User: The target is a RimJ/RimL family protein N-acetyltransferase from Alphaproteobacteria.

Target sequence: MTQIILETPRLILREIDIDKDINAWHDMMTDEETVRYIGGQTMDRAGAWRQMATVIGHQKVRGYGFWSVIEKSSGEFVGRVGPWFPEGWPEPEIGWTIHRNHTRKGYAKEAGAACVKYVFNTLSWRRVIHVIAEDNVASIKTAEAIGSKFLYSIDHLPPFGDVKCLAYGQVK

Starting minibinder: VTISGDGDDDGDAFYTVRVTDPNGNTVIGVLIVDADDDDDDDDDDDDERRRRIARRLARLAEYVRARLR

The two are predicted to dock like this:
Amino acid sequence: MTQIILETPRLILREIDIDKDINAWHDMMTDEETVRYIGGQTMDRAGAWRQMATVIGHQKVRGYGFWSVIEKSSGEFVGRVGPWFPEGWPEPEIGWTIHRNHTRKGYAKEAGAACVKYVFNTLSWRRVIHVIAEDNVASIKTAEAIGSKFLYSIDHLPPFGDVKCLAYGQVK
Amino acid sequence: VTISGDGDDDGDAFYTVRVTDPNGNTVIGVLIVDADDDDDDDDDDDDERRRRIARRLARLAEYVRARLR
């Protein structure tokens, strides 16, 4: 078994661990503002568990997936960030969700930028996108801060059906 | 424990810390140093920059070993 850990000045990105992460992951997904653009519904602990199992399955199938992001100074879970390419996505993406207690610290930018460099260098991706709801201004700003720009609109996204999303992205 | 690092073609430096247990389970830590990604970009000399990178690598190695336990 091989695990990957990314290190940035303030953060560790590691594979999710349900036993360690379920409480913080669930807590992150109970906040209505946090989930507004990623399905729109808060979830109970059983839902959070299923979401995490899906990420583990994606890691098994693709060899990569969302990482748990840990603040080095406190040891706290601050969010999930990582490469994501489930069936039906137009291209592989880097996505992010930050726990409400750790927003506005530049963590999505810091972790997202590290992930872009990782996928370009280690996974040999030639381009990366970010799938962003069209009215999610904060994530658009984060994508721009990482160095990405608008590429195209996404009107259909399996398994969700019709959507109003944008692909921001950049080329290696 | 194996630690390696090299500069790549993109101007970033990549360092890896690899630990494999007797059963063959491996954890690889990756530290990426951006050419201009230093929040403290004042007039620190090269020796201080190298010491900061070394401290990050040491902490990463410790973290990587802990993931195998």

All structures and binding changes here are computed predictions, not measurements.

What does Leu31→Phe do in the binder's third strand?

Model: Leu31→Phe is predicted to be harmful, so the starting design remains the running best. Leucine rests against target Glu7. The ring may be too bulky there, but the mutant has no reliable bound structure to confirm that.

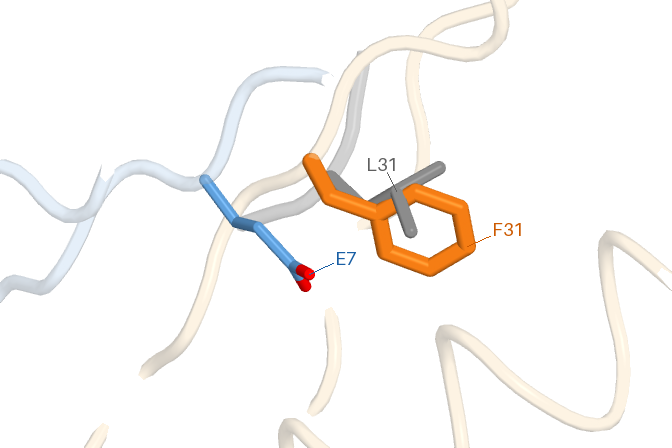
Leu31→Phe beside target Glu7, with the old side chain gray, the new one orange and the target blue. The close-ups each come from a single predicted structure, whose polar contacts are dashed; a bond that most other predictions lack is treated as absent in the text.

User: What about Leu31→Met + Asp38→Gly + Leu60→Phe?

Model: This mutant is predicted to bind more tightly and becomes the running best. In the binder's second helix, Leu60 reached only target Glu7, whereas Phe60 also covers Ile5 and Ile12. Met31 keeps the Glu7 contact, and binder Ile32 gains a backbone hydrogen bond to that residue. Position 38, in the first helix, has no lasting contact either way. Burying the isoleucines plausibly helps, though no edit is isolated.

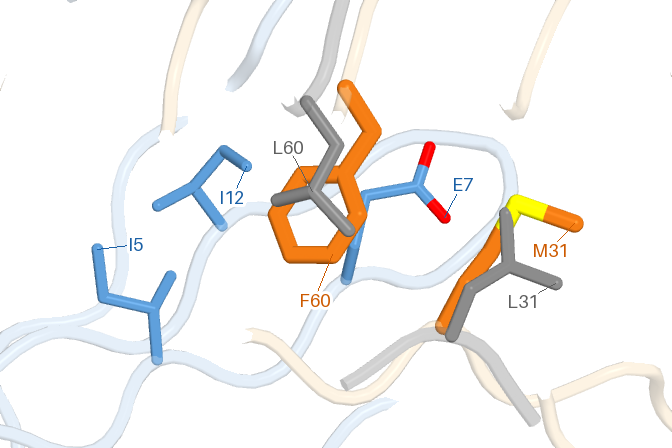
Leu60→Phe and Leu31→Met with target Ile5, Glu7 and Ile12.

User: And Phe60→His?

Model: It is predicted to be severely damaging, so Phe60 stays. The mutant cannot be placed on the target with confidence. A smaller, more polar ring is probably a poor cover for target Ile5 and Ile12.

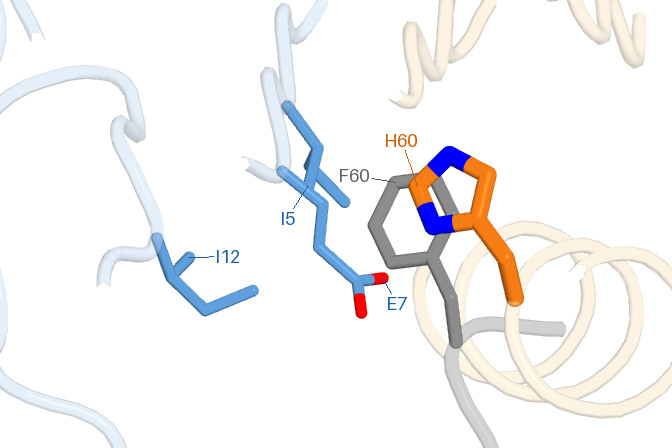
Phe60→His with target Ile5, Glu7 and Ile12.

User: How does Val30→Ile fare in the third strand?

Model: Val30→Ile is predicted to be helpful and is carried forward. Both residues make backbone hydrogen bonds to target Ile5 and Glu7 and touch Tyr118, but isoleucine also reaches Leu6 here. Its extra methyl group seems to fill hydrophobic space while keeping the beta-branched shape that suits a strand.

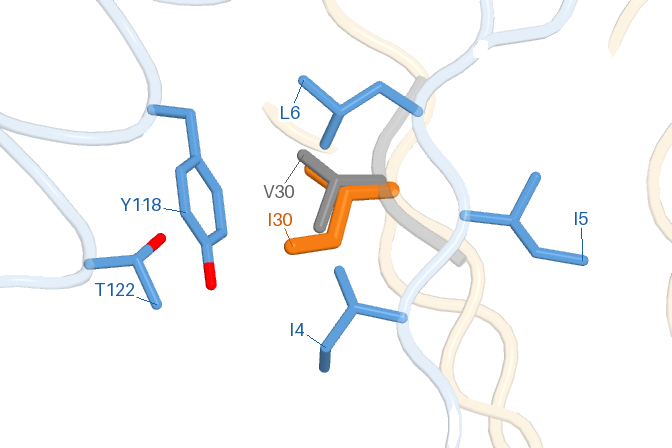
Val30→Ile among target Ile5, Leu6 and Tyr118.

User: What happens with Arg67→Pro in the second helix?

Model: The mutant is predicted to bind far more weakly and is dropped. Arginine hydrogen-bonds to target Gln3 and lies against Ile5, although it sits near the positive Arg14 and Lys20. Proline holds no contact and, lacking a backbone NH, may also distort the helix.

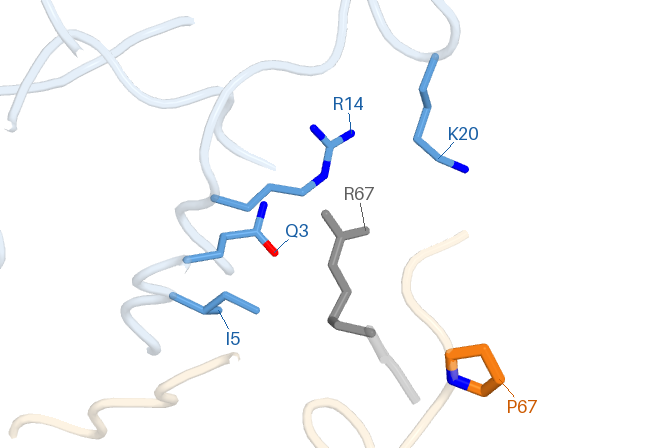
Arg67→Pro near target Gln3, Ile5, Arg14 and Lys20.

User: And Asp6→Glu in the first strand?

Model: That edit is predicted to be harmless but no real gain, so Asp6 stays. Neither residue engages the target consistently, and the charge is unchanged.

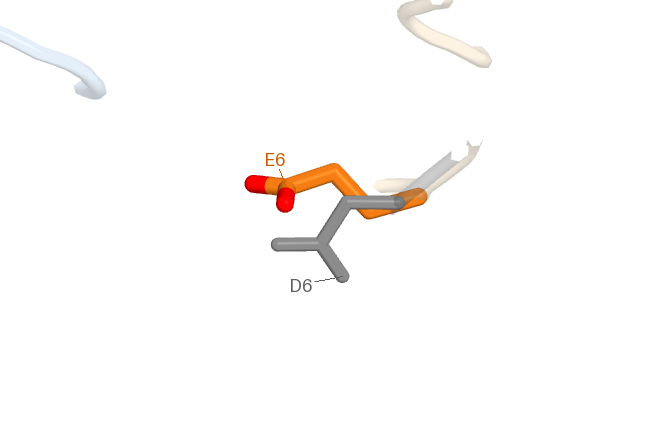
Asp6→Glu, with no target residue close enough to draw.

User: What about Asp8→Arg + Ile28→Gln + Ile30→Leu?

Model: Together they are predicted to be harmful, and the running best stands. In the first strand, Arg8 hydrogen-bonds to target Asn121, which aspartate only grazed. The third strand keeps its backbone bonds, but Gln28 loses contact with target Thr2, and Leu30 with Tyr118. The packing lost with the isoleucines may outweigh the new bond.

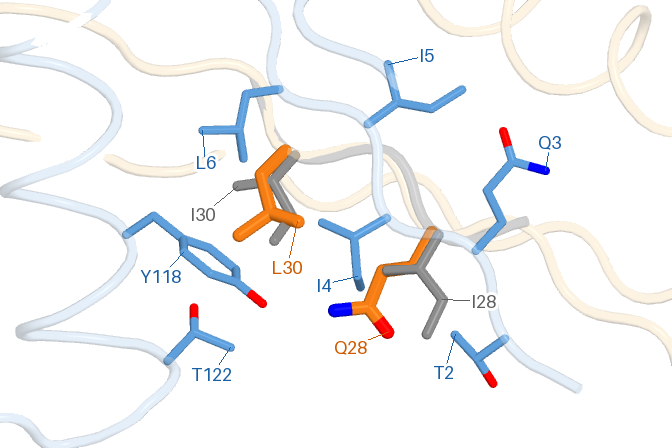
Ile30→Leu and Ile28→Gln with target Thr2, Ile4, Leu6 and Tyr118.

User: How about Thr26→Tyr + Gly29→Leu + Ile32→Phe?

Model: This combination is predicted to be very damaging and is not kept. In the running best, Thr26 pairs through its backbone with target Met1 and Gln3, Gly29 brushes Ile5, and Ile32 bonds to Glu7 while touching Ala114 and Lys117. Enlarging all three may crowd the third strand, but no dependable complex emerges to show which edit matters.

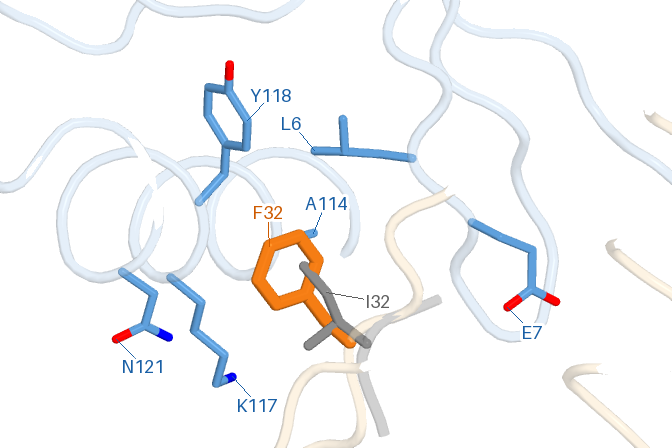
Ile32→Phe near target Glu7, Ala114 and Lys117.

User: What does Asp12→Leu + Ile30→Val + Asp37→Glu do?

Model: The mutant is predicted to bind more weakly, leaving the running best unchanged. Leu12, in the second strand, still touches target Lys117 but cannot form aspartate's salt bridge, and binder Asp34 loses its bridge too. Val30 gives up target Leu6 and Tyr118, while binder Ile32 picks up Thr8. Position 37 skims target Pro9 either way. Reversing the earlier gain at position 30 probably contributes.

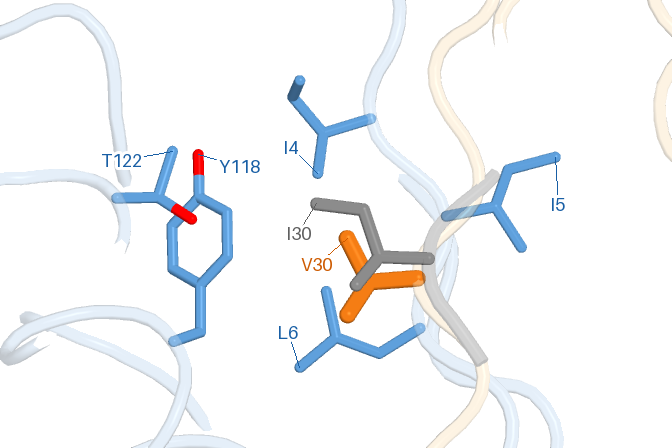
Ile30→Val among target Ile5, Leu6 and Tyr118.

User: And Val27→Gln in the third strand?

Model: Val27→Gln is predicted to be harmful, so valine stays. Glutamine trades hydrophobic contact with target Ile5 for a hydrogen bond and packing with Gln3. Binder Thr26 also loses its backbone bond to target Met1 and its contact with Thr2, suggesting that this end of the strand pairing loosens.

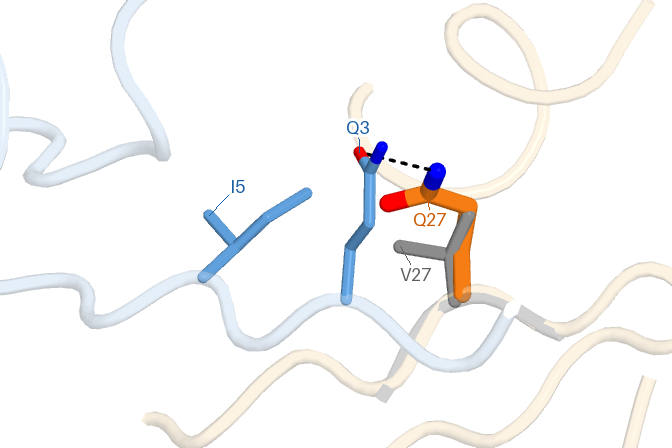
Val27→Gln beside target Gln3 and Ile5.

User: What about Ala13→Leu + Asp34→Ser + Arg67→Gln?

Model: These edits are predicted to be advantageous, and all join the running best. Gln67 gives up the hydrogen bond to target Gln3 and only grazes Ile5 and Lys20, but it removes a positive charge near Arg14 and Lys20. In a binder loop, Ser34 replaces the salt bridge to target Lys117 with a hydrogen bond. Position 13, in the second strand, makes no stable contact before or after. Reduced repulsion is a plausible reason, though the edits cannot be separated.

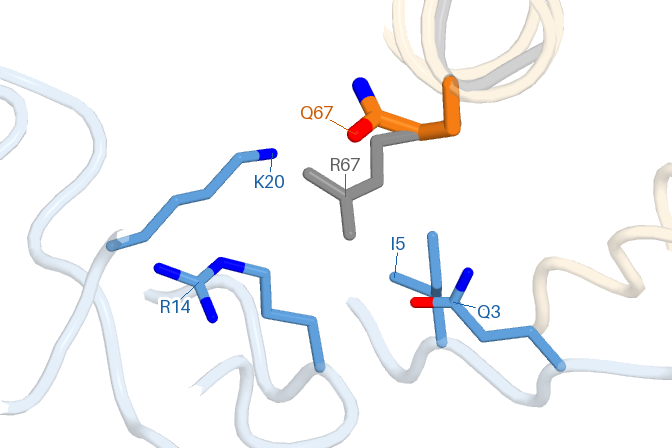
Arg67→Gln near target Gln3, Ile5, Arg14 and Lys20.

User: How does Val27→Phe + Ile28→Leu + Phe60→Tyr fare?

Model: It is predicted to bind much more weakly and is discarded. Val27 normally sits on target Ile5, Ile28 on Thr2 and Ile4, and Phe60 on Ile5, Glu7 and Ile12. Added bulk around Ile5 and lost beta-branching could both hurt, but the mutant's placement is too uncertain to tell.

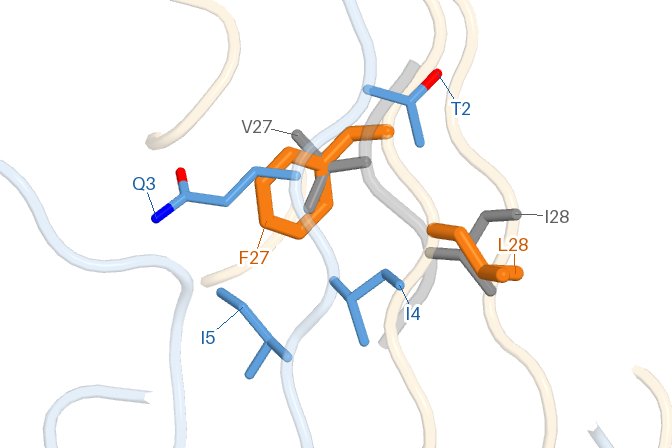
Ile28→Leu and Val27→Phe with target Thr2, Gln3, Ile4 and Ile5.

User: What happens with Asp8→Ile + Asp12→Asn + Met31→Phe?

Model: The set is predicted to be strongly harmful, so the running best holds. Ile8 loses a faint contact with target Asn121, and Asn12 touches Lys117 without the salt bridge. Phe31 still meets Glu7, but binder Ile32 loses its backbone bond to Glu7 and its contact with Ala114, and binder Arg56 no longer packs against Glu7. Phe31 is a likely cause, since it was also unfavorable alone.

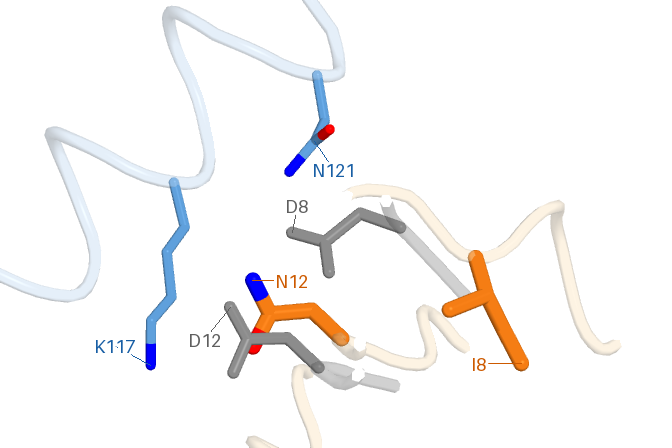
Asp12→Asn and Asp8→Ile with target Lys117 and Asn121.

User: And Asp12→Asn alone?

Model: Alone it is predicted to be helpful, and it enters the running best. Asn12 stays against target Lys117, although the salt bridge goes, as does binder Ser34's hydrogen bond to that lysine. The contacts do not explain the gain. The result does suggest that the previous mutant suffered from its other edits.

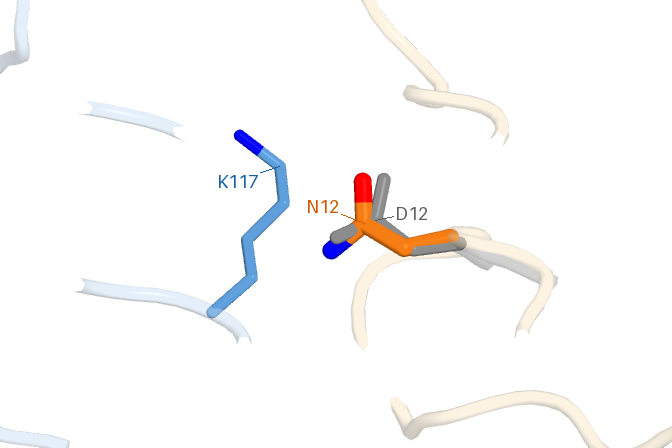
Asp12→Asn beside target Lys117.

User: What about Thr16→Pro + Ile28→Arg + Val64→Leu?

Model: This mutant is predicted to bind more weakly and is not adopted. Leu64, in the second helix, gains contact with target Ile5, and binder Ile30 with Ile4. However, Arg28 loses Thr2 and its backbone bond to Gln3, while binder Thr26 lets go of Met1, Thr2 and Gln3. The pairing appears to fray. Position 16 has no steady target contact either way, but proline could disturb the second strand.

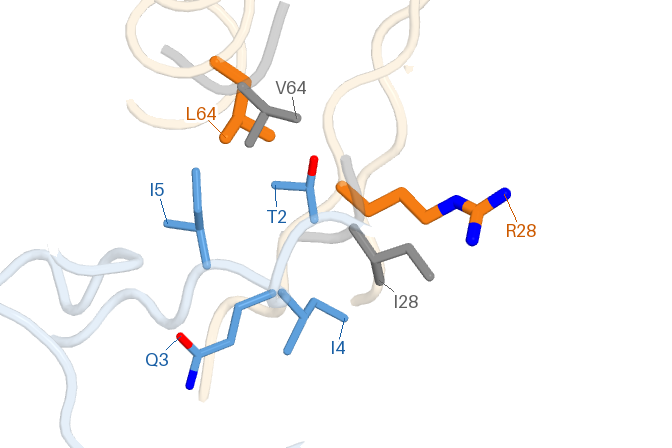
Ile28→Arg and Val64→Leu with target Thr2, Gln3, Ile4 and Ile5.

User: Which design is best overall?

Model: It carries Asp12→Asn + Ala13→Leu + Val30→Ile + Leu31→Met + Asp34→Ser + Asp38→Gly + Leu60→Phe + Arg67→Gln. It is predicted to bind far more tightly than the start, with a confidently modelled interface.

Final sequence: VTISGDGDDDGNLFYTVRVTDPNGNTVIGIMIVSADDGDDDDDDDDDERRRRIARRLARFAEYVRAQLR

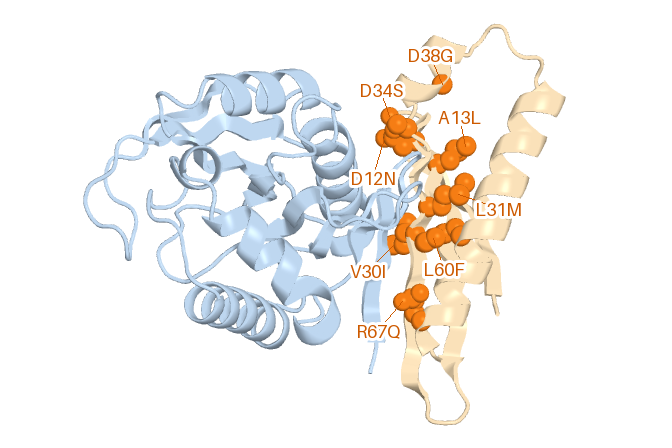
The final complex, with the target pale blue, the binder pale orange and the changed side chains as orange spheres.

User: What does this target want from a binder?

Model: The predictions favor a strand whose backbone, at binder positions 26, 28, 30 and 32, pairs with target Met1, Gln3, Ile5 and Glu7. Beta-branched side chains suit it: Thr26 on target Thr2, Val27 on Ile5, Ile28 on Thr2 and Ile4, Ile30 on Leu6 and Tyr118, and Ile32 on Ala114. Flexible Met31 fits beside Glu7.

From the binder's helix, aromatic Phe60 and Tyr63 cover target Ile5 and Ile12, and Arg56 forms a salt bridge with Glu7. Binder Phe14 and Asn12 lie against target Lys117, with neutral asparagine preferred to aspartate. Phe14, Arg56 and Tyr63 are never varied, so their roles rest on contacts alone.

The predictions disfavor phenylalanine at binder position 31, histidine at 60, glutamine at 27 and proline at 67. Combined edits also argue, less directly, against enlarging the pairing strand's side chains or replacing its isoleucines.